Antibody variants against small ribosomal subunit protein bS6

The target was small ribosomal subunit protein bS6 from Actinomycetota: MRRYEMMIIVTDTLEEEAAVAAFDRAKDILAQQGGTLLDEAWWGRRKLAYEINKRDFGYYGVLDFEGTSEAVAELERLLKISDDIVRFKTVRPEIRVRASA

The starting antibody Fv, with heavy (HC) and light (LC) chains each numbered sequentially: VH: EVQLVESGGGLVQPGRSLRLSCTASGFFLSFWTIDWVRQAPGKGLEWVAEIQHIDAGHHTEYAESVKGRFTISRDDSKSIVYLQMNSLRTEDTALYYCTRISRFRIDGVIVKAMSVWGKGTTVTVSS VL: DIQMTQSPSSVSASVGDRVTITCRASQSISSYLNWYQQKPGKAPKLLIYKASRLRSGVPSRFSGSGSGTDFTLTISSLQPEDFASYFCQQTYSYPWTFGGGTKVEME

All structures and binding outcomes here were predicted by computation, and none was measured.

The first step put leucine in place of HC His53 and tryptophan in place of HC Arg103, and predicted binding was greatly reduced. HC His53, in CDR-H2, had rested against target Trp43, while HC Arg103, in CDR-H3, had paired its backbone with target strand residues Glu40 and Trp42. The variant could not be placed reliably, and neither replacement could be blamed alone. The starting design remained the incumbent, the best so far.

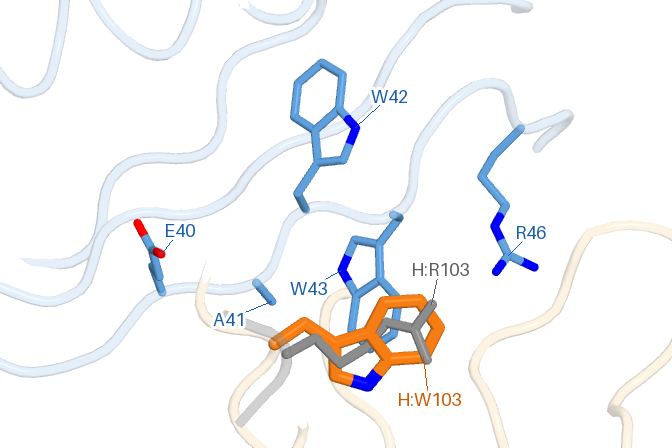
Tryptophan (orange) in place of HC Arg103 (gray), with target Glu40, Trp42 and Arg46 in blue. Throughout, dashed lines are the polar contacts of just the one model drawn; a bond that most other predictions lack is treated as absent in the text.

With lysine in place of HC Phe104, in CDR-H3, predicted binding was essentially unchanged. The ring had lain against target Asp39 and Glu40. Lysine touched only Glu40 and formed no salt bridge, and nearby HC Ser102 and HC Arg105 each lost a hydrogen bond. A complementary charge brought no evident advantage and was not kept.

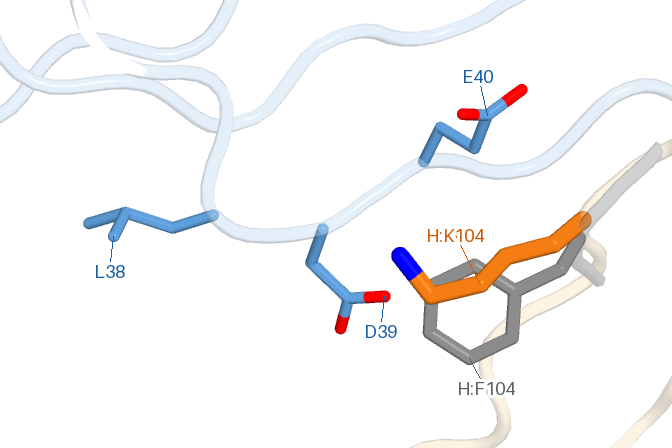
Lysine in place of HC Phe104, beside target Asp39 and Glu40.

Arginine in place of HC Ser102, also in CDR-H3, was predicted to diminish binding sharply. Serine had hydrogen-bonded to target Asp39, and the variant gave no dependable bound structure. Although arginine can pair with aspartate, it may have been too long for this spot.

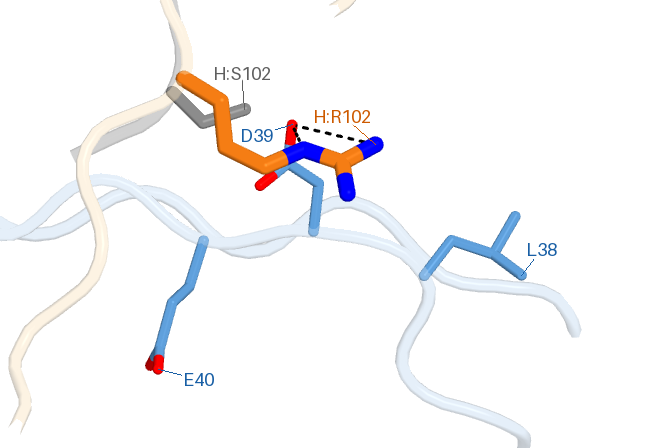
Arginine in place of HC Ser102, near target Leu38, Asp39 and Glu40.

Aspartate in place of HC Ser102 gave much lower predicted affinity, again with an uncertain placement. Aspartate is fairly small, but would set a negative charge beside target Asp39 where a hydrogen-bond donor had been. Together, the two steps suggested a need for a compact, neutral donor, and serine stayed.

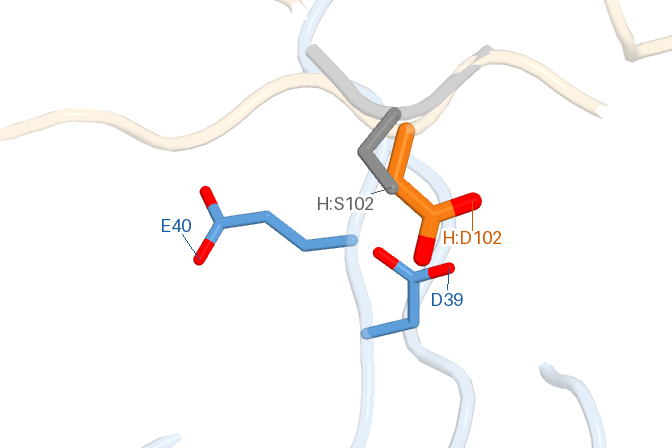
Aspartate in place of HC Ser102, overlaid on the earlier pose with target Asp39 and Glu40.

Isoleucine in place of HC Asp55, in CDR-H2, had a roughly neutral predicted effect. Aspartate had only grazed target Arg46, whereas isoleucine met target Leu48 and Tyr60 and made a backbone hydrogen bond with Ala49. HC His53 also gained contacts with target Trp43 and Tyr60. The contacts did not explain why these additions brought no benefit, and the incumbent stood.

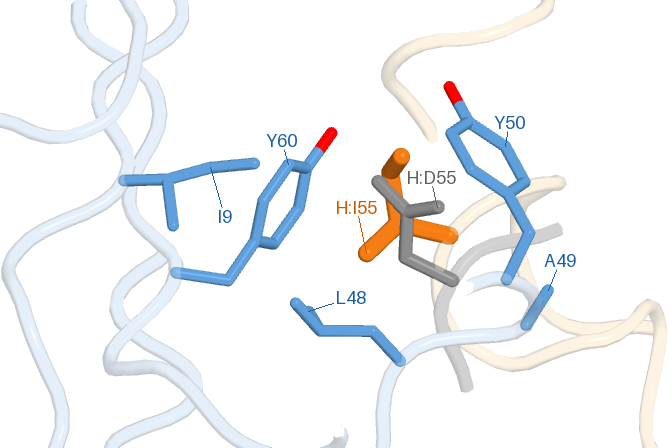
Isoleucine in place of HC Asp55 near target Leu48, Ala49 and Tyr60, with the old binder overlaid on the new pose.

Glycine in place of HC Asp55 improved predicted binding and was carried forward. Glycine merely brushed target Trp43 and Arg46, but HC Phe31 exchanged its contact with target Tyr60 for packing against Glu5 and Trp43, while HC Arg103 left that tryptophan. With no side chain and a flexible backbone, glycine may have let the neighbouring loops settle more favorably.

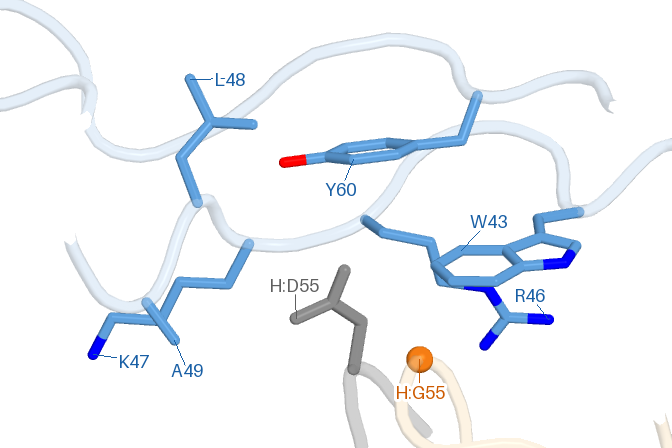
Glycine in place of HC Asp55, near target Trp43, Arg46 and Tyr60.

The variant with lysine in place of HC Arg103 was expected to be a weaker binder than the new incumbent. Backbone pairing with target Glu40 and Trp42 survived, but the side-chain hydrogen bond to the Trp42 backbone disappeared, and HC Phe28 lost touch with target Val91. Lysine left a positive charge near target Arg46, perhaps without the bond that had offset the repulsion. Arginine was retained.

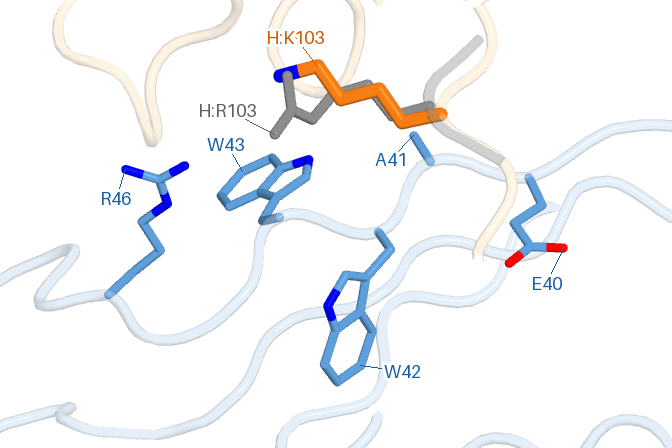
Lysine in place of HC Arg103, with target Glu40, Trp42 and Arg46.

Isoleucine in place of HC His53 left predicted binding about the same and was not adopted. Both side chains lay against target Trp43, suggesting that this contact did not require histidine. Among other shifts, HC Arg100 gained a salt bridge to target Glu5, while HC Phe31 and HC Ile54 stopped packing against Trp43, so gains and losses may have cancelled.

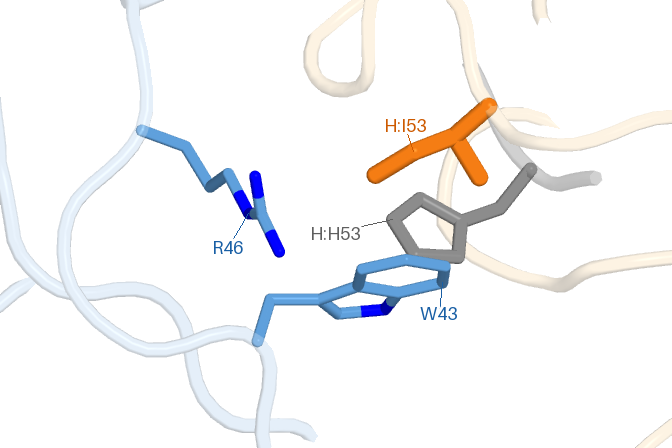
Isoleucine in place of HC His53, beside target Trp43 and Arg46.

For valine in place of HC Gly55, the predicted effect was strongly negative. Valine reached target Tyr60 and made a backbone bond with Ala49. Meanwhile HC Phe31 picked up target Tyr60, Lys89 and Val91 but lost both its packing and its backbone hydrogen bond at Trp43. That exchange appeared costly, and glycine stayed.

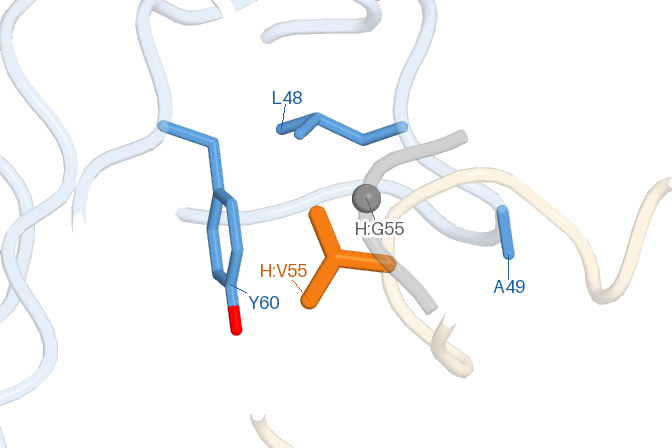
Valine in place of HC Gly55 near target Ala49 and Tyr60, with the old binder overlaid on the new pose.

The next step combined glutamate in place of HC Gly55 with tyrosine in place of HC Ser115, and predicted affinity was lower. Glutamate engaged target Ala49, Tyr50 and Tyr60 and formed a salt bridge with Arg87. In CDR-H3, tyrosine leaned on target Asp39, where serine had made a hydrogen bond. HC Phe31 again let go of target Trp43, as did HC Ile54, which may have outweighed the gains. The two effects could not be separated here, and neither replacement was kept.

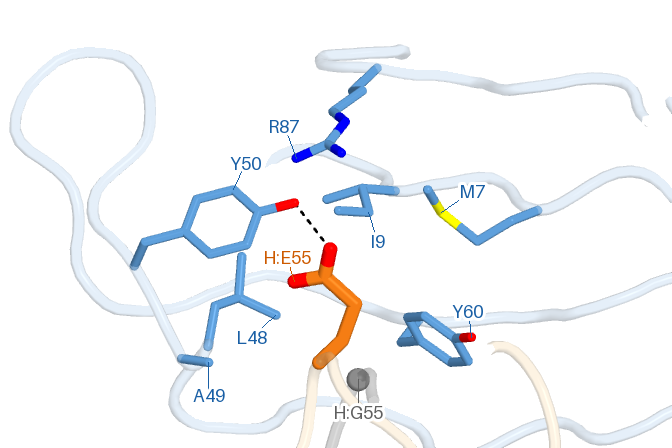
Glutamate in place of HC Gly55 near target Tyr50, Tyr60 and Arg87, with the old binder overlaid on the new pose.

Predicted binding held about level with tyrosine in place of HC Arg103. Tyrosine preserved the backbone pairing with target Glu40 and Trp42 and the contact with Ala41. Like lysine, it lacked the side-chain bond to Trp42, but it packed against that residue and removed the charge near target Arg46, which plausibly compensated. The incumbent kept its arginine.

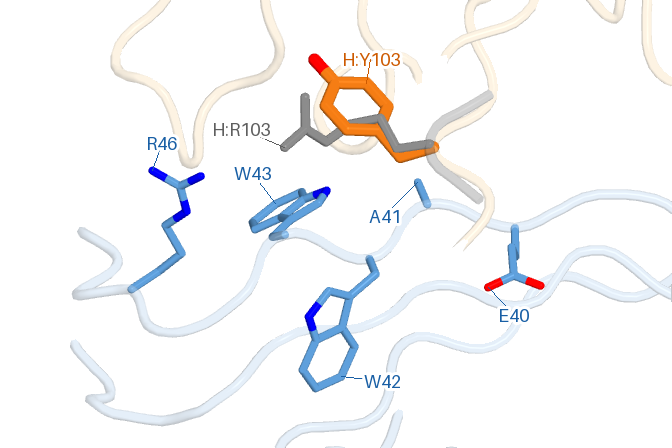
Tyrosine in place of HC Arg103, with target Glu40, Ala41 and Trp42.

Valine in place of HC Phe31, in CDR-H1, greatly reduced predicted binding and was dropped. Phenylalanine had spanned target Glu5, Met7, Trp43 and Val62, with a backbone bond to Trp43. Valine touched only target Tyr60 and Val62. It was probably too short to cover this largely nonpolar patch, and new CDR-H2 contacts with Trp43 did not appear to make up the loss.

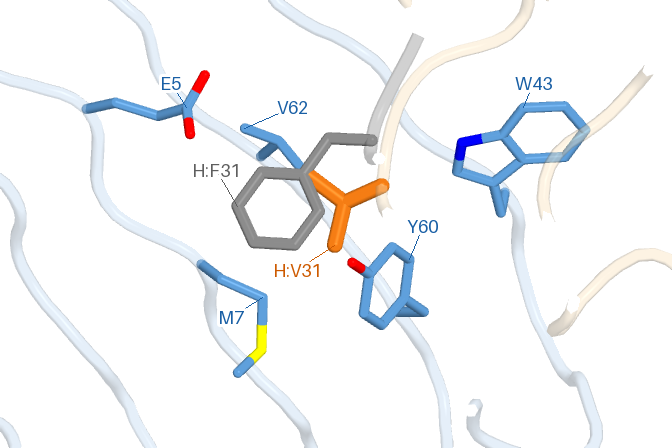
Valine in place of HC Phe31, among target Met7, Trp43, Tyr60 and Val62.

Threonine in place of HC Phe28, also in CDR-H1, was predicted to boost binding and joined HC Gly55 in the incumbent. The ring had rested on target Glu5 and Val91. Threonine gave up that packing, kept the backbone bond to Glu5 and added a side-chain hydrogen bond to it, while HC Trp32 gained contact with target Asp64. A hydroxyl likely suited the acidic neighbour better than a nonpolar ring did.

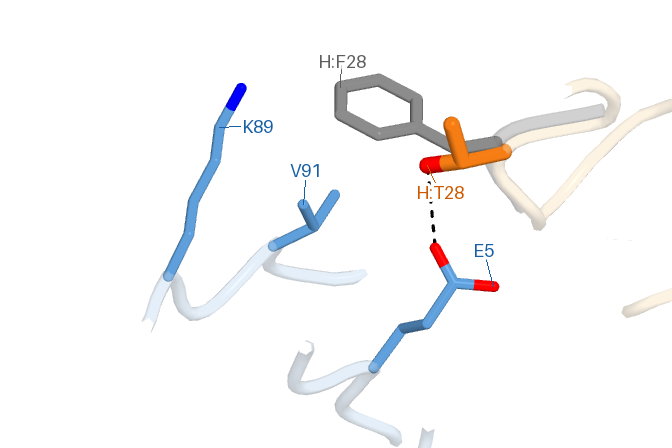
Threonine in place of HC Phe28, with target Glu5, Lys89 and Val91.

On this background, glutamate in place of HC Gly55, now alone, gave far lower predicted affinity and was not retained. It bonded to the backbone of target Ala49 and touched Tyr60, this time without the Arg87 salt bridge. HC Phe31 and HC Ile54 once more lost target Trp43, strengthening the inference that their hold on it mattered more than the added contacts.

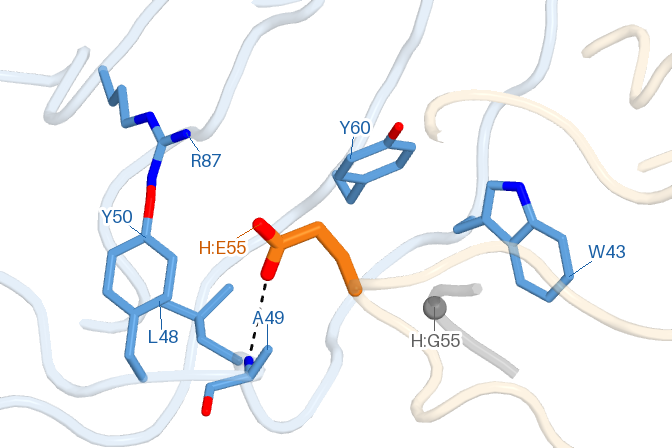
Glutamate in place of HC Gly55, with target Trp43, Ala49 and Tyr60.

With tyrosine in place of HC Ser30, in CDR-H1, the antibody was expected to be a much weaker binder. Serine had made only glancing contact with target Trp43, and tyrosine just skimmed Trp43 and Tyr50. These contacts did not account for so large a change. Serine remained.

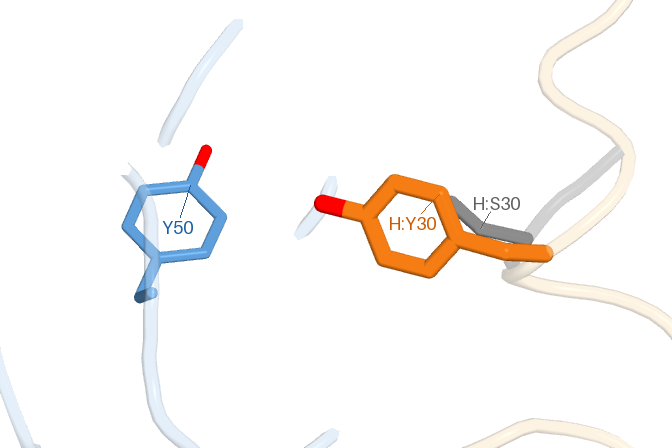
Tyrosine in place of HC Ser30, near target Tyr50.

Asparagine in place of HC His53, together with tyrosine in place of HC Arg105, had a positive predicted effect, and both were kept. Asparagine maintained the contact with target Trp43. In CDR-H3, arginine had lain against target Val20 and Trp42 and made a backbone bond to Glu40. Tyrosine lost that bond but preserved the packing and extended it to target helix residues Glu16 and Glu17, hydrogen-bonding to the latter. LC Ser56 also gained a bond to the backbone of target Leu37. Wider coverage of the helix may have helped, though the credit belonged to the pair.

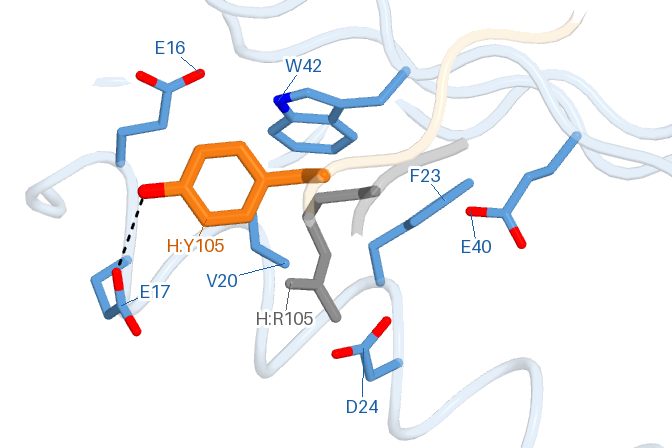
Tyrosine in place of HC Arg105, with target Glu16, Glu17, Val20 and Trp42.

The best design overall carried HC Thr28, Asn53, Gly55 and Tyr105, with a confidently modelled interface and far higher predicted affinity than the start: VH: EVQLVESGGGLVQPGRSLRLSCTASGFTLSFWTIDWVRQAPGKGLEWVAEIQNIGAGHHTEYAESVKGRFTISRDDSKSIVYLQMNSLRTEDTALYYCTRISRFYIDGVIVKAMSVWGKGTTVTVSS VL: DIQMTQSPSSVSASVGDRVTITCRASQSISSYLNWYQQKPGKAPKLLIYKASRLRSGVPSRFSGSGSGTDFTLTISSLQPEDFASYFCQQTYSYPWTFGGGTKVEME

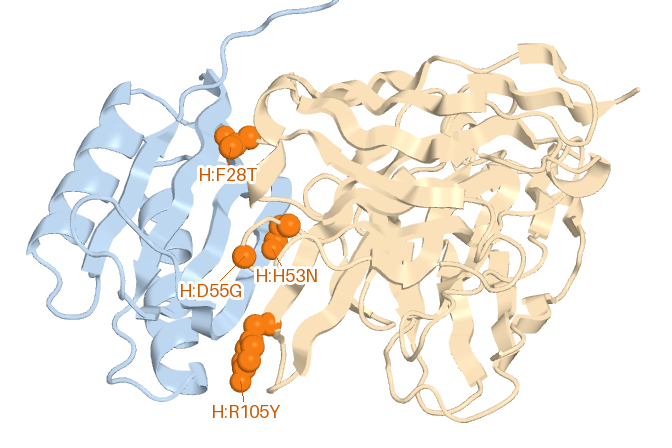
The whole final complex, with the target pale blue, the binder pale orange and side chains that differ from the start as orange spheres.

The predictions favored a binder that covered the target's exposed strand residues: a large aromatic at HC 31 against Met7, Trp43 and Val62, and backbone pairing from HC 103 to Glu40 and Trp42, where arginine or tyrosine served better than lysine. The target's acidic residues were best met by small hydroxyl groups, with HC Thr28 at Glu5 and HC Ser102 at Asp39. HC Trp32, HC Arg100 and HC Ser115 also engaged this acidic surface, though none was varied alone. Glycine was preferred at HC 55, and tyrosine at HC 105 was favored in company with asparagine at the more tolerant HC 53.

The predictions argued against charged side chains at HC 102, a bulky ring at HC 30, a shortened side chain at HC 31, and valine or glutamate at HC 55, whose extra contacts came with the loss of the hold of HC Phe31 on target Trp43.